Client: The site on this DUF2480 family protein from Imperialibacter mixes greasy loop side chains with charged groups and exposed backbone. How can a 76-residue minibinder cover the first while satisfying the rest?

Target: MEQPIINRVASSSLISLDLAEFIPKGERAVFDLKDYLFQGMILREKDFRLAIKEFDWSVFLGKSVAIYCSTDAIIPTWAYMLVATKVNAIAALSVKGSPEELEKKLFLQELEKKDWSTFDGAKVIIKGCSDLVDPDFSFFEATQKLIPWVSSLMYGEPCSTVPVFKKTS

Starting binder: NDEEKEKKIILRKEIRKILREITKLLKKNRNPDIIDKILQEVSDILQKIDEDSSISELITIIEMLKSILKKLEKIV

Computed backbone of the complex, before any changes:
């Protein structure tokens, strides 16, 4: 027996939005500058320039790349600029930041792609998933996209919700 | 020889110790122009080190790094 189509205007003003929708597929990668530190502390300019020139940047082809130093070493600004000159033409996206910062950037980009006006007048239940790297960030950003449109916003599951916002005429 | 190798190990450990002190002071400074300038000076000095560096070369590098450390201690 086929399931009915759930999306009717009158009854479907109640919509469940799962934030997992905004986690794009695709490979991630990391370029960690710690691997180039002399004594684990200092980039030597000539060494780094040579390493960057010889590195096989094609390993990042089509990937979303986080570029950072995972230790607390101080990295000179020009070193990140050198990496940027190499990765820009190859990666699908590159971010100066940790893998967490990359995931946040990817999430924001997916939010910007969505036509939020489709929620005009809707009652929305917003839920997350275990794959969100920073649920507080994701819920905050998605909420800001929704509140110009929705009549109400709730957090949780359909049978167990927390009211967050209700539009006043 | 073994005595020469052991002395080089000691000197390289001293270099590492001084680099830790320089890095520690740089983290306290919030002026990016000063940080980048000092990092460049340290990079240039350390570029002289390789696996074949002599004891004399390592001692010279230690003296140069200590000079940088003293300069940093005055501006932090």

Consultant: It starts with two helices against the site. Binder leucines meet the target's F38, M41 and I74, while polar side chains reach its Q39, E45, D47 and D72. All structures and binding outcomes here are computed, and none has been measured.

Client: Is E3P, in the binder's first helix, beneficial, detrimental or neutral?

Consultant: Neutral, by prediction. Neither side chain keeps contact with the target, and proline is often tolerated near the start of a helix. E3 stays.

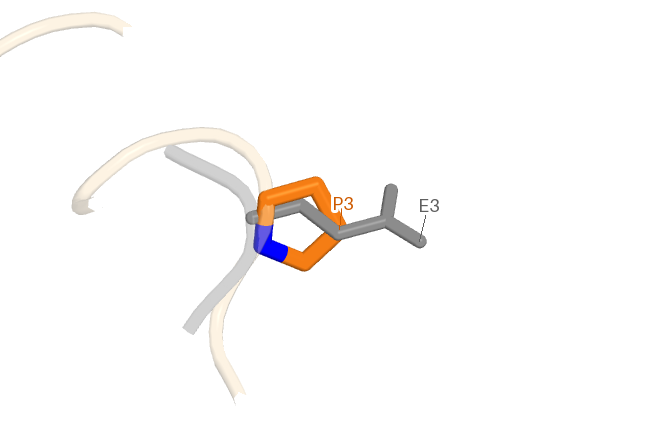
E3P, with the old side chain gray and the new one orange; target residues, blue in close-ups, are too distant to appear. Here and below, any dashes link polar atoms that lie close in one sampled model; some don't hold up in repeat predictions, and the text doesn't count them.

Client: Does L46V, in the second helix, tighten or loosen binding?

Consultant: It tightens predicted binding. Valine gives up leucine's contact with the target's I42 but still touches F38 and R44, keeping the backbone hydrogen bond to R44. Binder R16, L19 and T23 gain contacts with target Q39, I42 and I74, respectively, so a smaller side chain may let the helices settle better. This variant becomes the current lead.

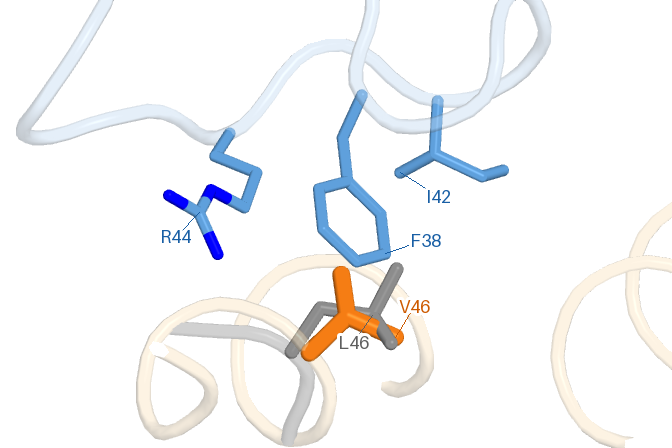
L46V with target F38, I42 and R44.

Client: Would L19M, in the first helix, leave binding unaffected?

Consultant: No, predicted binding drops. Methionine keeps the target's F38, M41 and I42 but loses Q39, and binder R20 and T23 lose their contacts too. Branched leucine probably fits this patch better, and it stays.

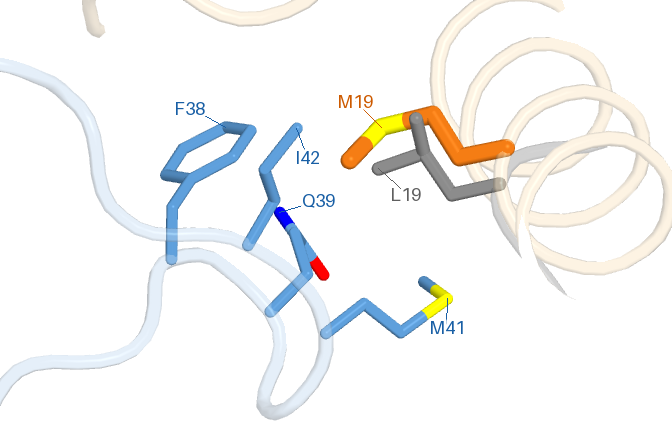
L19M with target F38, Q39, M41 and I42.

Client: Does T23L, one turn along, bind more tightly or more loosely than the current lead?

Consultant: Neither, in the model. It trades the target's I74 for M41 and I42, while binder L39 loses target P76 and binder R16 touches Q39 less. The changes appear to cancel, so threonine remains.

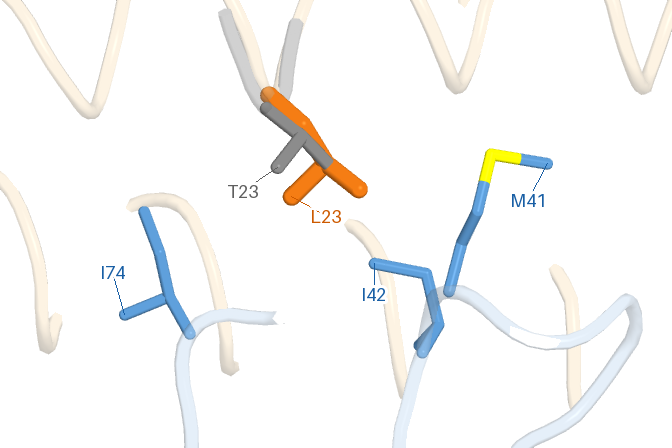
T23L with target M41, I42 and I74.

Client: How would you label R16E, in the same helix?

Consultant: Neutral, as computed. Glutamate still lies against the target's Q39 and M41, and its backbone supplies a hydrogen bond to Q39 in place of arginine's. Positive charge seems unnecessary here, though R16 is kept.

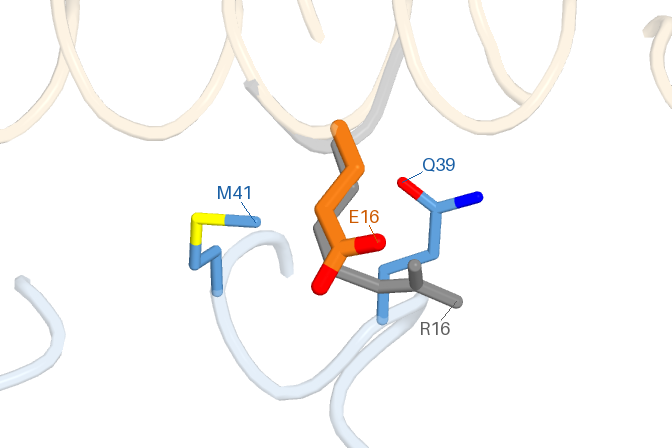
R16E with target Q39 and M41.

Client: Is binding tightened or loosened by P32R, early in the second helix?

Consultant: Tightened, the prediction says. Proline has no lasting target contact, whereas arginine hydrogen-bonds to the target's T77 and I75 backbone. Binder D36 also gains bonds to T77, including its backbone. A long hydrogen-bond donor seems to extend the interface, and R32 joins V46 in the current lead.

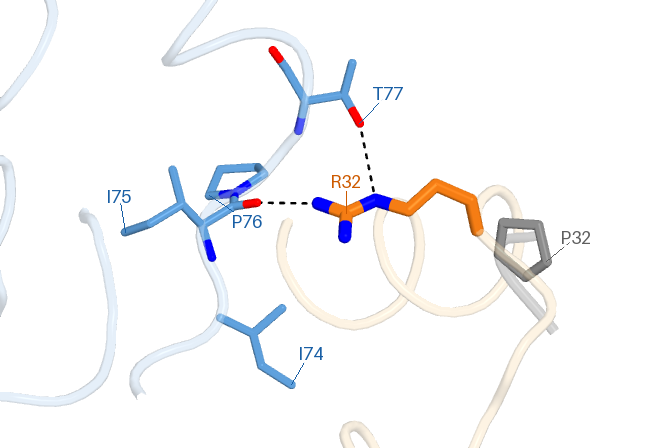
P32R with target I74, I75, P76 and T77.

Client: Is it true that V46A makes no difference?

Consultant: Essentially, by prediction. Alanine retains valine's contacts with target F38 and R44, including the backbone bond, although binder L19 loses target I42. Both small residues seem to fit where leucine may be too bulky. Valine stays.

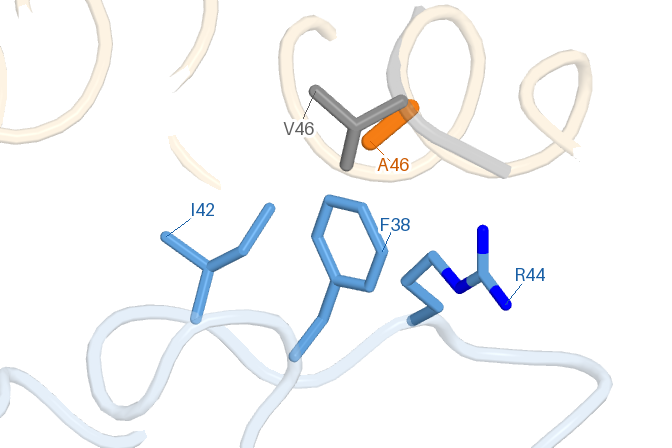
V46A with target F38, I42 and R44.

Client: How does V42E, in the second helix, compare with the current lead?

Consultant: It is expected to bind more loosely. Glutamate still touches the target's I42, but a charge against a hydrocarbon side chain is probably costly. Binder R16 and S43 also lose hydrogen bonds to target Q39 and the L43 backbone, respectively. Valine is retained.

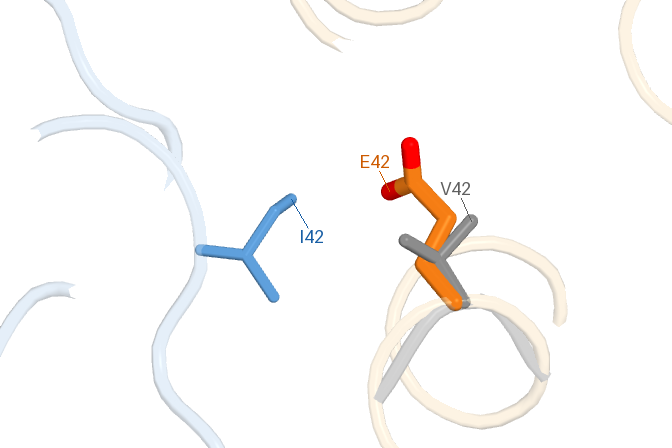
V42E with target I42.

Client: Is R20L, in the first helix, beneficial, detrimental or neutral?

Consultant: Neutral in the model. Either side chain rests against the target's M41. Arginine's hydrocarbon stem probably supplies what leucine offers, and R20 remains.

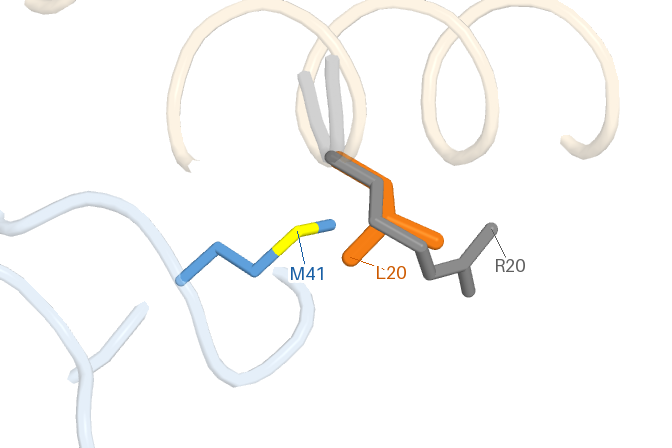
R20L with target M41.

Client: Does K48D, in the loop after the second helix, tighten or loosen binding?

Consultant: It tightens modelled binding. Lysine has no persistent contact, and aspartate only grazes the target's R44. Next door, binder Q47 gains hydrogen bonds involving R44 and the E45 backbone, while binder S43 loses its bond to the target's L43 backbone. Negative charge near R44 may help, but no salt bridge appears. The current lead now carries V46, R32 and D48.

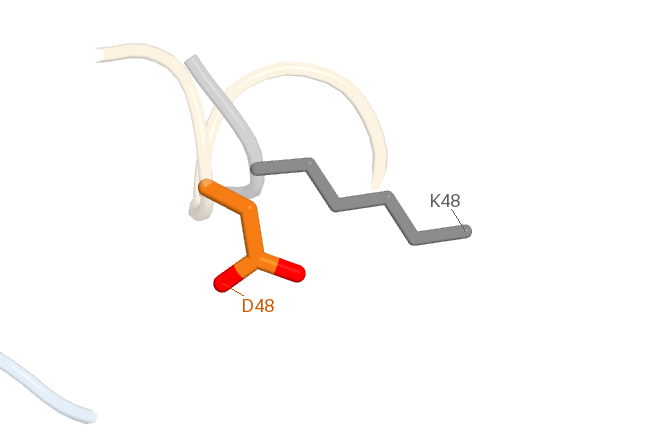
K48D, with no target residue near enough to be drawn.

Client: Would S43D, in the second helix, leave binding unchanged?

Consultant: No, predicted binding falls sharply. Aspartate keeps serine's bond to the target's E45 backbone and touches R44, but brings negative charge close to E45. Binder Q40 loses its bond to E45, and binder D36 its bond to the target's T77 backbone. Repulsion plausibly contributes, so serine stays.

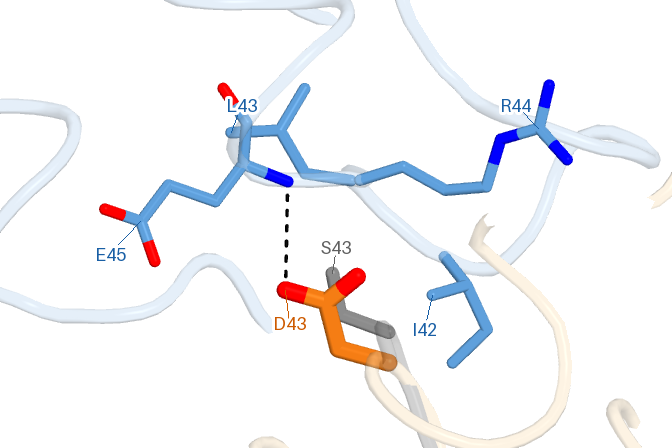
S43D with target I42, L43, R44 and E45.

Client: Does Q47R, at that helix's end, bind more tightly or more loosely?

Consultant: More loosely, as computed. Glutamine hydrogen-bonds to the target's D47 and the backbone of E45 and K46. Arginine loses all of these, keeping only the bond from its own backbone to target R44. It probably cannot match glutamine's geometry, and Q47 is kept.

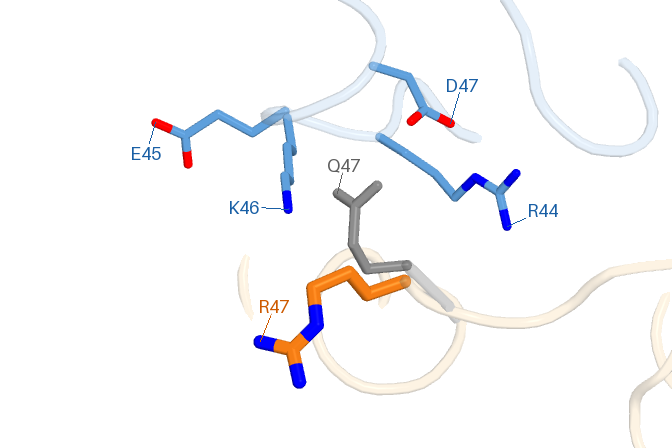
Q47R with target R44, E45, K46 and D47.

Client: Which label fits L39A, midway along the second helix?

Consultant: Detrimental, by prediction. Leucine covers the target's I74 and P76, and alanine reaches neither. New contacts from binder L26 to target I74 and binder Q40 to target W78 apparently cannot compensate. Leucine remains.

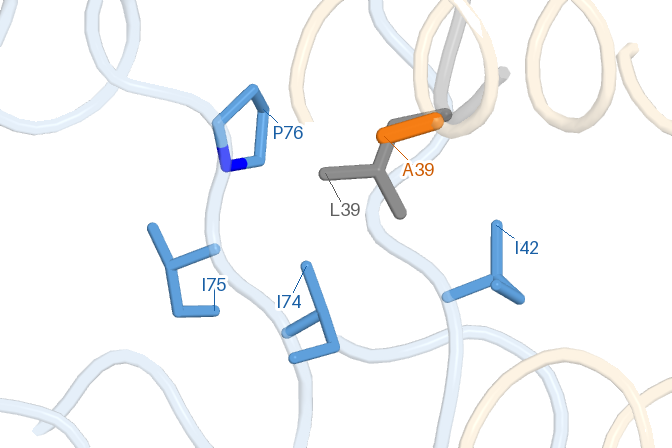
L39A with target I42, I74, I75 and P76.

Client: Is binding tightened or loosened by Q47L?

Consultant: Greatly loosened, in the model. Leucine lies against the target's R44 and K46 and keeps the backbone bond to R44, but its side chain cannot hydrogen-bond. Together with arginine, it suggests that well-placed polar bonds matter here. Glutamine stays.

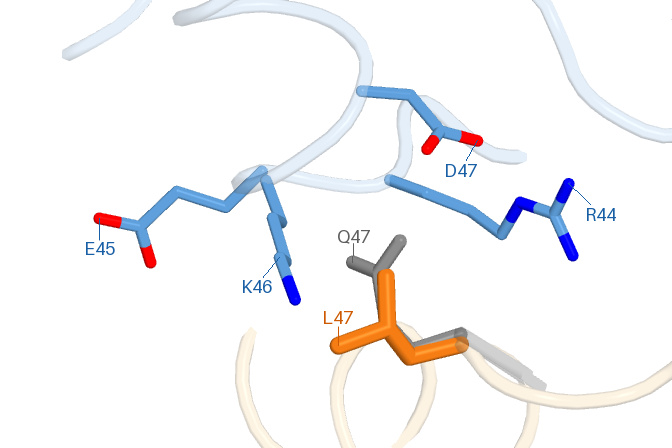
Q47L with target R44, E45, K46 and D47.

Client: Is it true that returning to proline with R32P has no effect?

Consultant: No, expected binding drops. Arginine's bonds to target I75 and T77 vanish, along with those from binder D36 to T77. This mirrors the earlier gain and supports keeping R32.

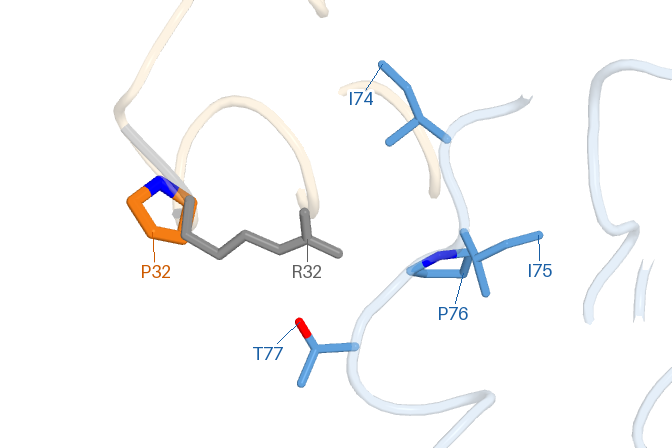
R32P with target I74, I75, P76 and T77.

Client: Does S43N bind more tightly or more loosely than the current lead?

Consultant: More loosely, by prediction. Asparagine keeps the bond to the target's E45 backbone, yet binder Q40 and D36 lose the same bonds as with aspartate. Extra size may therefore hurt both variants, with charge adding to aspartate's larger penalty. Serine is retained.

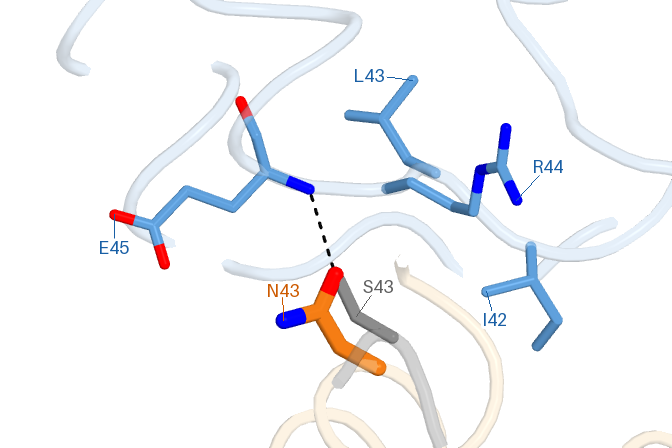
S43N with target I42, L43, R44 and E45.

Client: On the current lead, is T23L beneficial, detrimental or neutral?

Consultant: Neutral again, as modelled. Threonine now only brushes the target's M41, I42 and I74. Leucine engages M41 and I42 more fully, but binder L19 loses target Q39. The added contact brings no evident gain, so T23 stays.

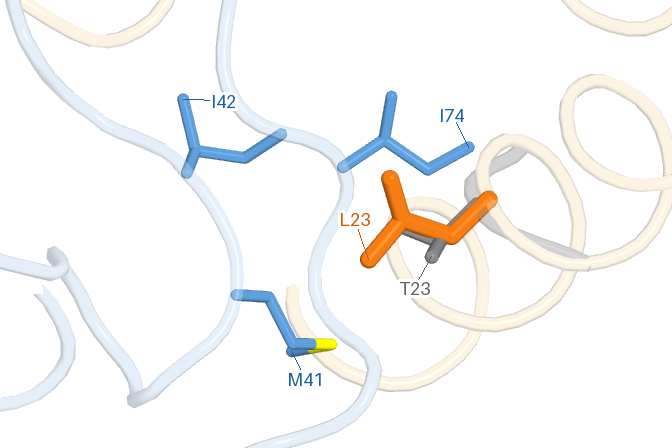
T23L with target M41, I42 and I74.

Client: Which design comes out best overall?

Consultant: The one carrying L46V, P32R and K48D. It is predicted to bind far better than the start, with a confidently modelled interface.

Final binder: NDEEKEKKIILRKEIRKILREITKLLKKNRNRDIIDKILQEVSDIVQDIDEDSSISELITIIEMLKSILKKLEKIV

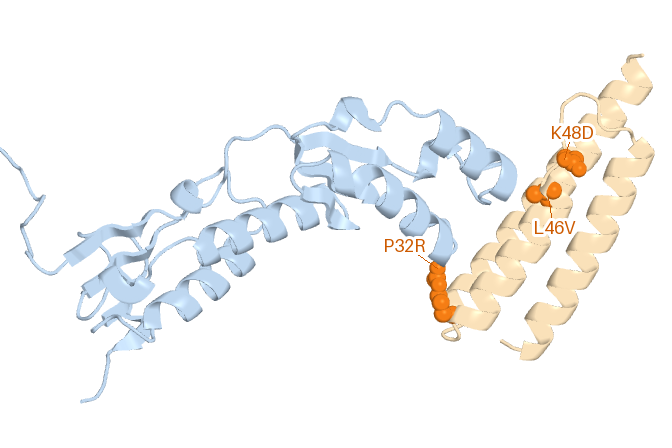
The final complex, with the target pale blue, the binder pale orange and side chains that differ from the start as orange spheres.

Client: What does this target want from a binder?

Consultant: The predictions favor fitted hydrophobic side chains beside precise hydrogen bonds. On the binder, that means leucine at 19 against target F38, M41 and I42, leucine at 39 over I74 and P76, valine at 42 against I42, and valine or alanine at 46 beside F38.

Among the binder's polar positions, they favor arginine at 32, working with D36 around target T77, small serine at 43 for the E45 backbone, glutamine at 47 for the stretch from R44 to D47, and aspartate over lysine at 48. Binder K27 forms a salt bridge with target D72, though no mutation tests it. Positions 3, 16, 20 and 23 tolerate the substitutions tried.

The predictions argue against methionine at 19, proline at 32, alanine at 39, glutamate at 42 and leucine at 46. Most of all, they disfavor enlarging serine 43, especially to an acid, and replacing glutamine 47, especially with a side chain that cannot hydrogen-bond.